# Tuning a minibinder against a nuclear transport factor 2 family protein

The target is a nuclear transport factor 2 family protein from Chloroflexota.

Target sequence: MDYLQQVNMVEDYLKSLNNFDLDQYLLLFTPDCVVNDPYGSAEFRGENGQRKFFTGMTETWHFFEMRTDSVYPGGNDRLAVRWSVSGTAKNAKTAEFSGISVFQFAGDKISRLDAYWHLGNMLAQIRE

Starting binder: DDDDDDDDDEEKALAKKIAKKLIKLAKKTDDDELKDELYTKAIYVYSRYFGFWDAVQFLLNFR

Predicted complex (target, then binder):
């Protein structure tokens, strides 16, 4: 997968989240993909893991818009991405937050995703 | 509730209990920085066993 194909894959990932499209989301990952989002929480492995992550996200947010701010190539098989999110949680509170994710690819799919962002900052905006 | 508790996973049950205590302490804490730290720690502990967004929802629905 070349650089432009990797960037397009990341854009498809963002679009699937932003459109709450589970079927599109699940198609992006290898069968054994590992997602750490945020890094340090429990891993989401395989299709069941990706489904659980996505379902939790759609149950938390009424509106979720994630966008790419910067993209950095990482040799042959990965991208580092700086991103921003604007969201409205189901409790009607809003949040603005940003982070960095490293996407690893195998073939034409995502094989690993490690995301780093300040969860305390996000929580402070949507909790009471 | 029943699904996770019925796994008989002692580590999961302990993590949930610790997260609950951290949230209760955070609610009683007047220092905003410490309050934020306690909530963050509760999410981290809970999410180790139950998924990140499940932990966020647990916090948001907690009285």
């Amino acid at each position: 997968m070349d650089y432009l194909q990797q960037v397009n894959m990341v854009e498809d990932y963002l679009k699937s989240l932003n459109n709450f499209d589970l079927d599109q989301y699940l198609l992006l990952f290898t069968p054994d993909c590992v997602v750490n989002d945020p890094y340090g929480s429990a891993e989401f492995r395989g299709e069941n893991g990706q489904r659980k992550f996505f379902t939790g996200m759609t149950e938390t947010w009424h509106f979720f818009e994630m966008r790419t701010d910067s993209v950095y190539p990482g040799g042959n098989d990965r991208l580092a991405v700086r991103w921003s999110v604007s969201g409205t949680a189901k409790n009607a509170k809003t949040a603005e937050f940003s982070g960095i994710s490293v996407f690893q690819f195998a073939g034409d799919k995502i094989s690993r995703l490690d995301a780093y962002w300040h969860l305390g900052n996000m929580l402070a905006q949507i909790r009471e | 509730d029943d699904d996770d508790d019925d796994d008989d996973d002692e580590e999961k049950a302990l993590a949930k209990k610790i997260a609950k205590k951290l949230i209760k302490l955070a609610k009683k804490t007047d220092d905003d920085e410490l309050k934020d730290e306690l909530y963050t720690k509760a999410i981290y502990v809970y999410s180790r066993y139950f998924g990140f967004w499940d932990a966020v929802q647990f916090l948001l629905n907690f009285r």

Every structure and binding outcome here is a computed prediction, with no experiment behind it.

## Trial 1

According to the prediction, changing Lys35 to Trp, Ile43 to Tyr, Phe50 to Asp and Gln57 to Tyr makes the binder far worse at holding the target than its parent sequence, the best design so far.

In the parent, Lys35 rests against target Arg127, Ile43 meets target Leu119 and Leu123, and the Phe50 backbone hydrogen-bonds to target Lys52. On the binder's third helix, Gln57 hydrogen-bonds to the target's Thr60 and Gly56 backbone. Bulky rings may fit these sites poorly, but the variant has no reliable bound structure, and no single substitution can be blamed.

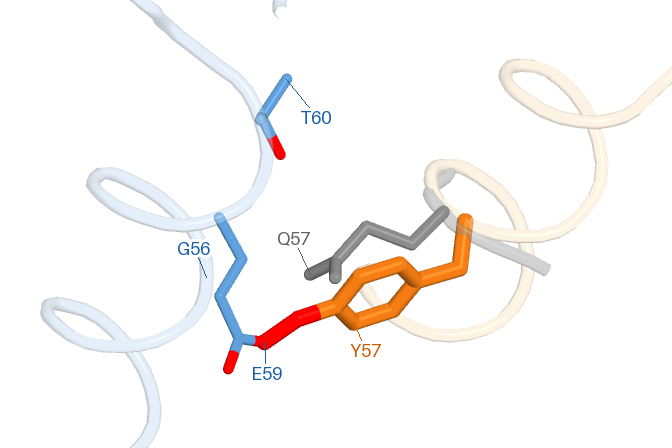
Gln57 to Tyr, with the old side chain in gray, the new one in orange, and target Gly56, Glu59 and Thr60 in blue. Throughout, dashed lines are the polar contacts of just the one model drawn; some don't hold up in repeat predictions, and the text doesn't count them.

## Trial 2

With Ile23 to Leu, Thr40 to Asp, Asp54 to Tyr and Leu60 to Phe, predicted binding deteriorates sharply relative to the parent sequence.

The variant cannot be placed confidently on the target. Beforehand, binder Thr40 touches target Leu119, and binder Leu60 touches target Ile126 and Arg127. Putting a charged aspartate against a leucine is one plausible cost, though the other substitutions may contribute.

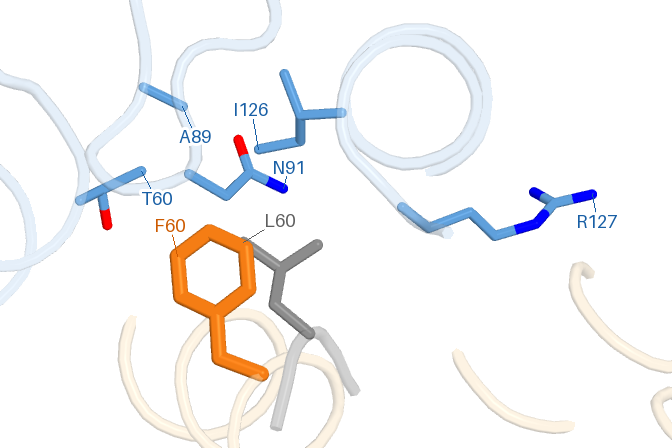
Leu60 to Phe, shown with target Asn91, Ile126 and Arg127.

## Trial 3

In the model, Ile43 to Ala and Phe52 to His render the binder far less sticky toward the target.

Both original side chains cover hydrophobic surface: Ile43, on the second helix, lies against target Leu119 and Leu123, while Phe52, on the third, meets target Pro38, Trp117 and Leu119. Alanine is much shorter and histidine more polar, so the pair probably weakens the packing around target Leu119. No convincing complex emerges.

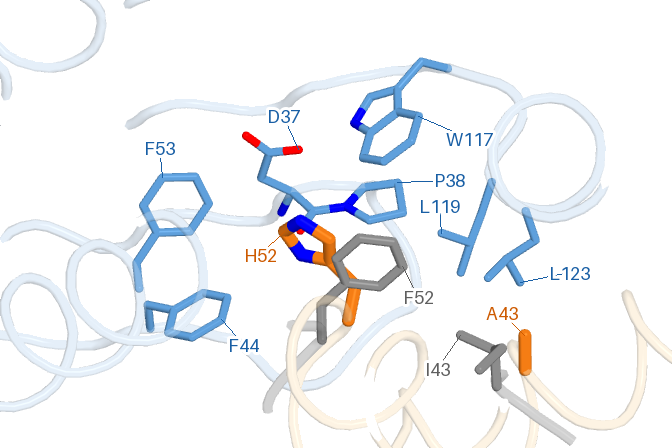
Phe52 to His and Ile43 to Ala, with target Pro38, Trp117, Leu119 and Leu123.

## Trial 4

Phe52 to Tyr versus the parent sequence: a large advantage in predicted binding goes to the parent.

Adding just a hydroxyl group leaves the binder without a dependable docking position. The likely reason is that the site formed by target Pro38, Trp117 and Leu119 lacks either the room for it or a hydrogen-bond partner to pay for burying it.

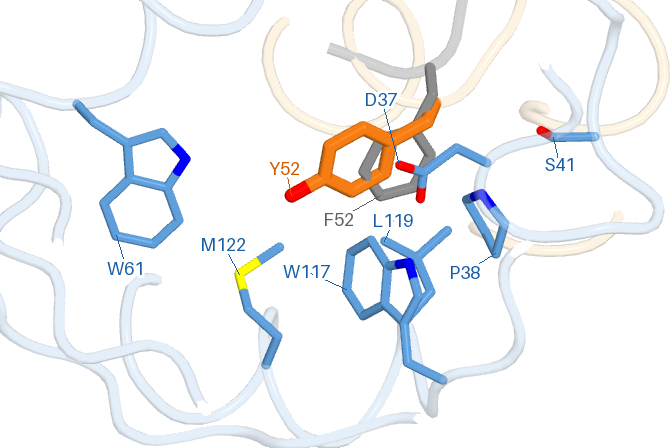
Phe52 to Tyr beside target Pro38, Trp117 and Leu119.

## Trial 5

For the variant with Asp36 to Trp, Tyr39 to His, Phe52 to Tyr and Gln57 to Arg, we'd expect binding to be much weaker than the parent's.

Binder Asp36 originally forms a salt bridge with target Arg127, which tryptophan cannot do, and binder Tyr39 leans on the same arginine. The new contacts are too uncertain to read. Since Phe52 to Tyr is damaging alone, we learn little about its companions.

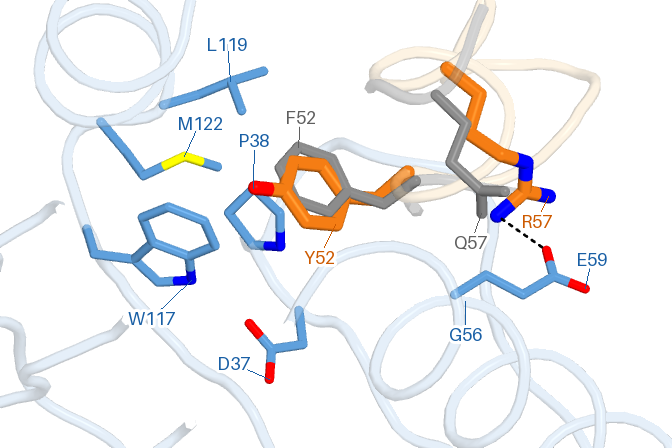
Phe52 to Tyr and Gln57 to Arg, with target Pro38, Gly56, Glu59 and Trp117.

## Trial 6

The prediction is that Thr40 to Leu, Ser47 to Glu, Asp54 to Met and Leu60 to Glu make the binder far worse at holding the target.

In the parent, Ser47 only grazes target Ser41 and Ala42, while Leu60 sits against target Ile126 and Arg127. Glutamate could crowd the first site or bring unwelcome charge beside the isoleucine at the second. Without a trustworthy bound structure, both remain guesses.

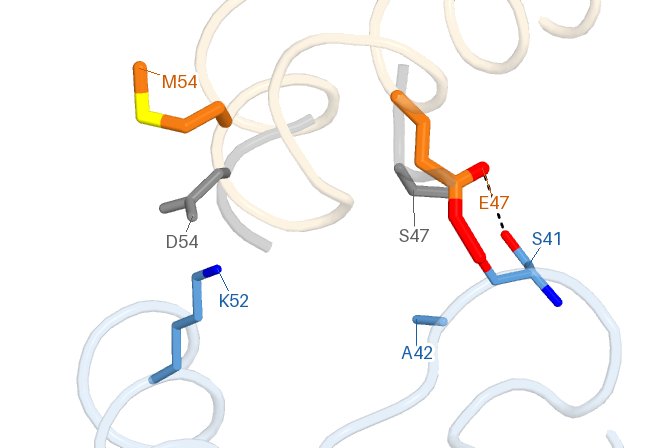
Ser47 to Glu and Asp54 to Met, with target Ser41, Ala42 and Lys52.

## Trial 7

With Leu60 to Ser, modelled binding deteriorates relative to the parent sequence.

Serine still touches target Ile126 and Arg127, but offers much less nonpolar surface, which probably explains the loss. Nearby, binder Val56 shifts from target Leu123 to Met122, and binder Asn61 and Phe62 pick up target Glu128 and Thr60, respectively. These new contacts do not appear to compensate.

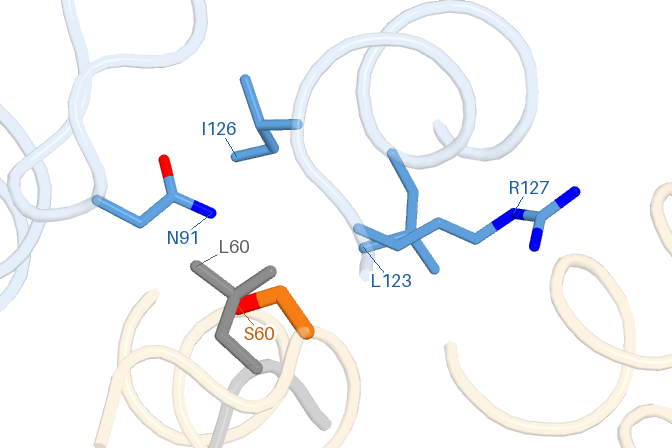
Leu60 to Ser, with target Leu123, Ile126 and Arg127.

## Trial 8

As computed, Lys35 to Glu, Tyr39 to Ile, Arg48 to Gln and Leu60 to Met leave the binder about as sticky toward the target as before.

Binder Glu35 adds a salt bridge to target Arg127, Ile39 reaches target Leu123 as well as that arginine, and Gln48 hydrogen-bonds to the target's Gly40 backbone. Binder Met60 keeps target Ile126 but trades Arg127 for Ala89 and Asn91, while binder Trp53 loses target Met122. Gains and losses may cancel, and the parent stays.

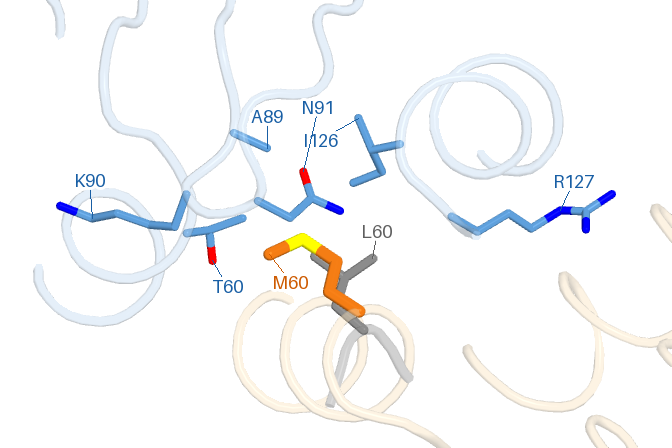
Leu60 to Met among target Ala89, Asn91, Ile126 and Arg127.

## Trial 9

Setting Leu59 to Gly against the parent sequence, predicted binding heavily favors the parent.

Binder Leu59 normally presses against target Leu123. Glycine removes that side chain, and its flexibility may also loosen the third helix. Either effect could explain why the model finds no credible complex.

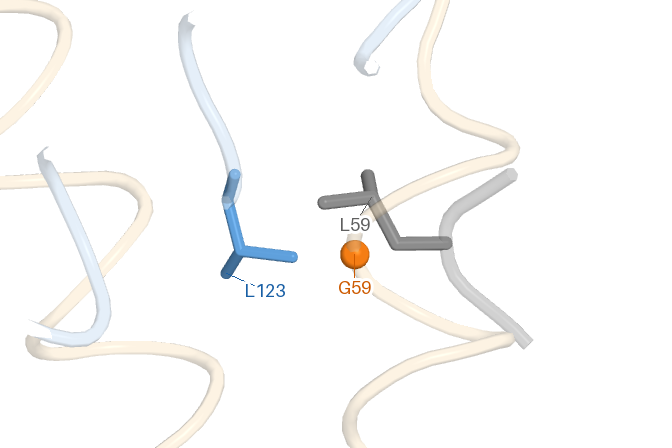
Leu59 to Gly next to target Leu123.

## Trial 10

With Asp54 to Glu and Leu60 to Phe, we'd expect weaker binding than the parent's.

Binder Asp54 sits near the like charge of target Glu59, whereas Glu54 has no steady partner. Binder Phe60 adds target Leu123 while keeping Ile126 and Arg127, and binder Thr40 gains target Gly120. However, binder Ile43, Tyr44 and Val56 lose target Leu119, Gly40 and Leu123, respectively. The larger ring may nudge the helices out of place, although its effect is not isolated.

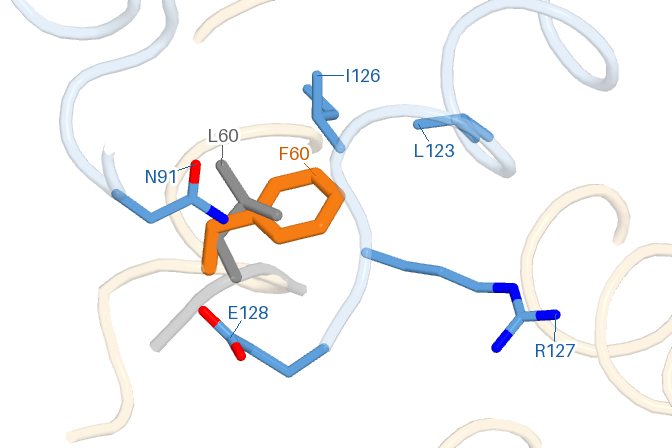
Leu60 to Phe, with target Leu123, Ile126 and Arg127.

## Trial 11

According to the prediction, Phe50 to Asp, Phe52 to Trp, Asp54 to Trp and Leu60 to His greatly loosen the binder's hold on the target.

No bound arrangement is reliable. Tryptophan may be too large for the site that binder Phe52 fills beside target Pro38 and Trp117, and histidine is a more polar neighbor for target Ile126 than leucine is. The individual costs cannot be separated.

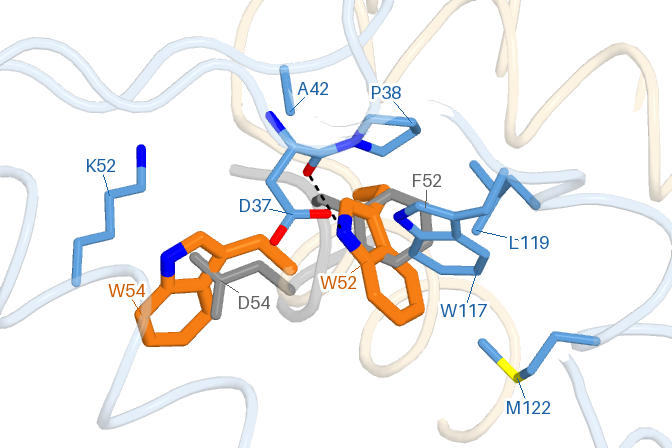
Phe52 to Trp and Asp54 to Trp, with target Pro38, Lys52, Trp117 and Leu119.

## Trial 12

With Arg48 to Glu, predicted binding improves relative to the parent sequence.

The contacts do not explain why. This second-helix position only brushes target Ala42 before and after, and binder Leu60 even loses its contact with target Arg127. Reversing the charge might help through longer-range electrostatics. The variant becomes the new parent.

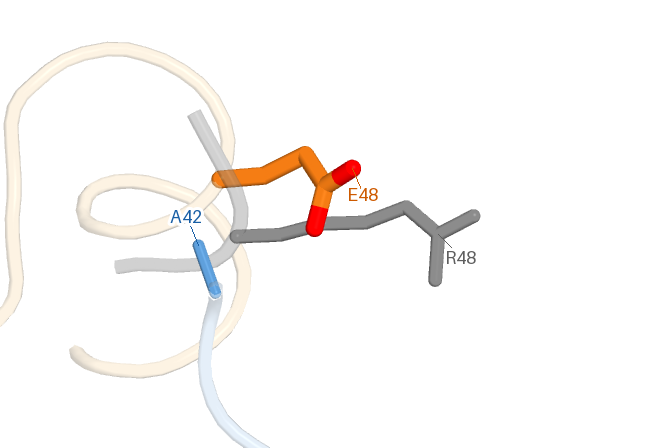
Arg48 to Glu near target Ala42.

## Trial 13

In the model, Lys28 to Ala renders the binder no more or less sticky toward the target.

The position lies on the first helix, where neither side chain makes lasting contact with the target, so a neutral result makes sense. The parent keeps Lys28.

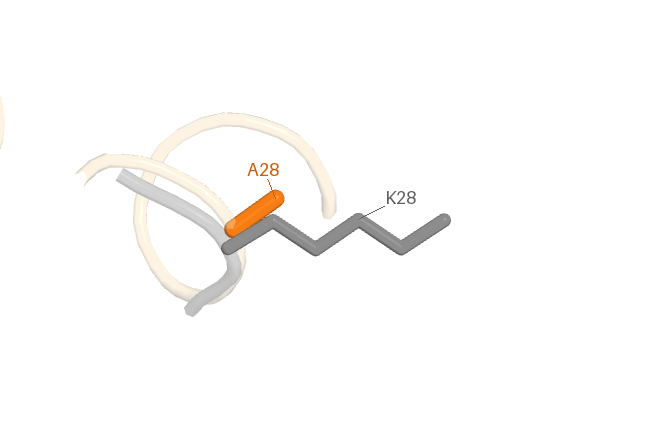
Lys28 to Ala, with no target residue close enough to draw.

## Trial 14

Trp53 to Lys versus the parent sequence: the parent leads in predicted binding by a wide margin.

Binder Trp53 nestles among target Phe53, Gly56, Met57, Thr60, Trp61 and Met122. A broad aromatic ring suits that largely nonpolar site. Lysine would probably fill it poorly while burying a charge, and the variant has no well-defined position on the target.

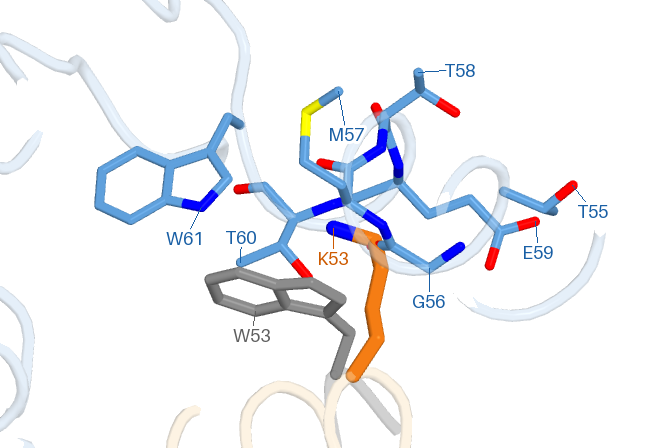
Trp53 to Lys, laid onto the parent's pose, with target Gly56, Met57, Thr60 and Trp61.

## Trial 15

For the variant with Asp7 to Glu and Thr40 to Val, we'd expect binding to be stronger than the parent's.

In the current parent, Thr40 only skims target Leu119, Gly120 and Leu123. Valine replaces its hydroxyl with a methyl group and settles against target Leu119. Binder Ser47 also gains a hydrogen bond to target Ser41, and binder Leu60 regains target Arg127. Binder position 7 has no steady contact either way, so valine is the likelier contributor, though untested alone. Both substitutions carry forward.

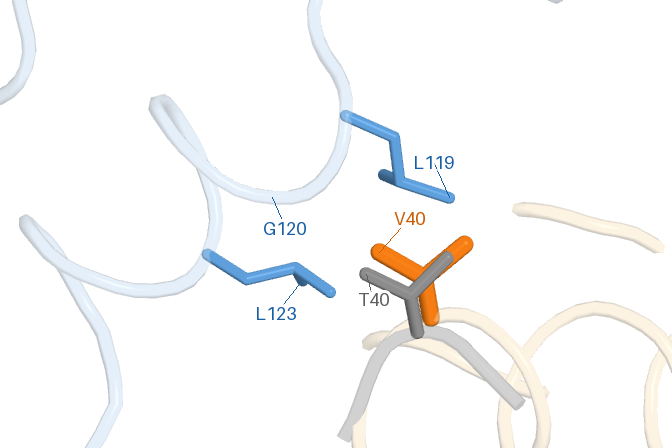
Thr40 to Val, with target Leu119, Gly120 and Leu123.

## Trial 16

The prediction is that Leu25 to Lys, Asp32 to Glu, Ile43 to Val and Asp54 to Tyr make the binder better at holding the target.

In this parent, Asp54 forms a salt bridge with target Lys52 but also lies near target Glu59. Tyrosine gives up both the attraction and the repulsion, lying instead against target Lys52 and Gly56. Binder Val43 retains target Leu119 and Leu123, binder Glu32 lightly touches target Arg127, and binder Lys25 has no steady contact.

The tyrosine may help, but it also appears in the unsuccessful combination of trial 2, and it is never tested alone. All four substitutions enter the parent sequence.

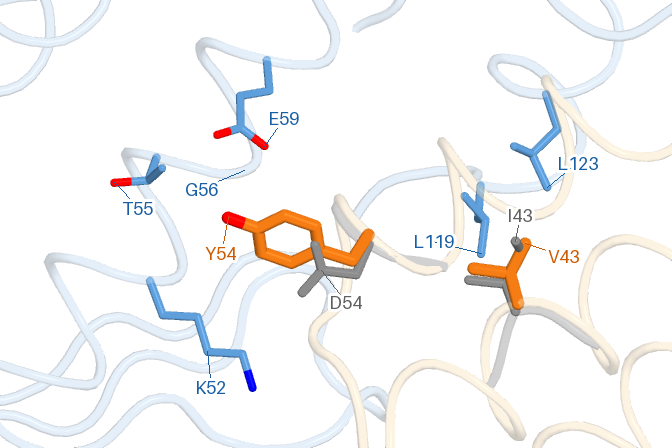
Asp54 to Tyr and Ile43 to Val, with target Lys52, Gly56, Leu119 and Leu123.

## Trial 17

With Asp36 to Asn, computed binding is essentially unchanged from the parent's.

The salt bridge to target Arg127 becomes a hydrogen bond, suggesting that a neutral polar partner serves about as well as a charged one here. The parent retains Asp36.

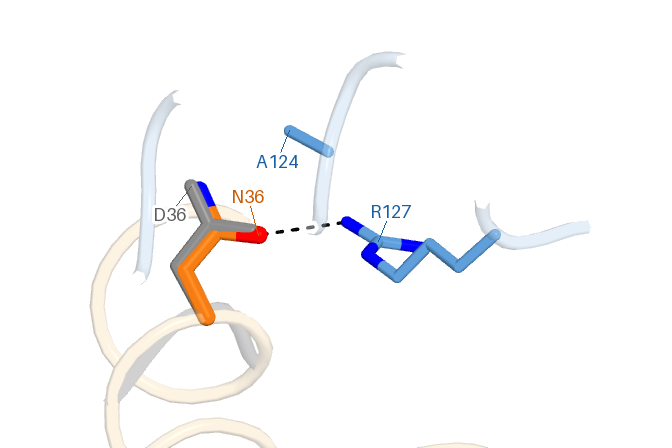
Asp36 to Asn beside target Ala124 and Arg127.

## Trial 18

As modelled, Lys35 to Trp, Val43 to Ile, Trp53 to Asn and Leu60 to Lys render the binder far less sticky toward the target.

The variant yields no dependable complex and is dropped. Losing binder Trp53 is the leading suspect given trial 14, since small, polar asparagine cannot cover the same surface. Binder Lys60 might also be repelled by target Arg127, whereas binder Ile43 is tolerated in earlier parents.

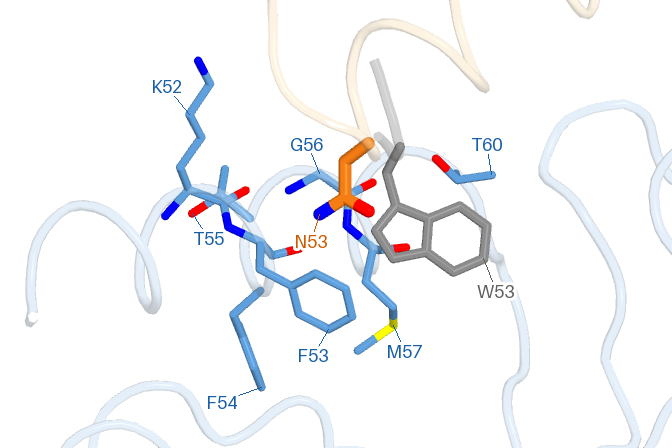
Trp53 to Asn, laid onto the parent's pose, with target Phe53, Gly56, Met57 and Thr60.

## The final design

The best design is the variant from trial 16: DDDDDDEDDEEKALAKKIAKKLIKKAKKTDDEELKDELYVKAVYVYSEYFGFWYAVQFLLNFR

It carries Asp7 to Glu, Leu25 to Lys, Asp32 to Glu, Thr40 to Val, Ile43 to Val, Arg48 to Glu and Asp54 to Tyr. Its interface is modelled with confidence, and its predicted binding is far better than the starting binder's.

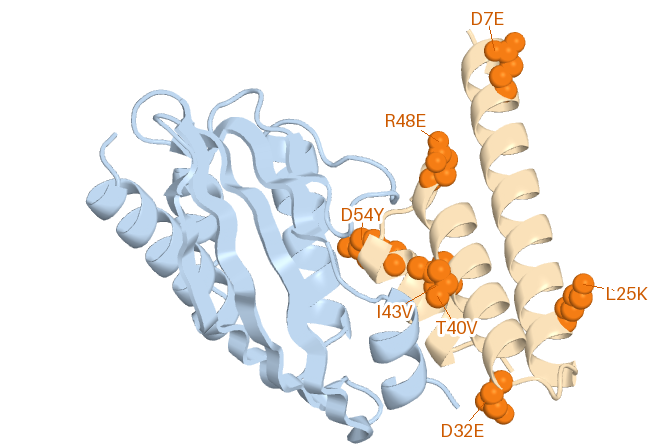
The final complex, with the target in pale blue, the binder in pale orange and side chains that differ from the start as orange spheres.

## What this target wants from a binder

The predictions favor an aromatic core on the binder's third helix: Phe52 against target Pro38, Phe44, Trp117 and Leu119, and Trp53 in the site lined by target Phe53, Met57, Trp61 and Met122. Around it, they favor aliphatic side chains, with binder Val40, Val43, Val56, Leu59 and Leu60 covering the target's Leu119, Leu123 and Ile126.

At the rim, the favored design keeps binder Gln57 hydrogen-bonded to target Gly56 and Thr60, and the binder Phe50 backbone bonded to target Lys52. Target Arg127 is met by binder Lys35, Tyr39 and a polar residue at 36, either Asp or Asn. Glu is preferred to Arg at binder position 48, for reasons that are unclear, and Tyr suits position 54 as part of a combination.

The predictions argue most directly against Tyr at binder position 52, Lys at 53, Gly at 59 and, less severely, Ser at 60. Each hurts on its own, suggesting that these hydrophobic anchors should be neither shrunk nor made more polar.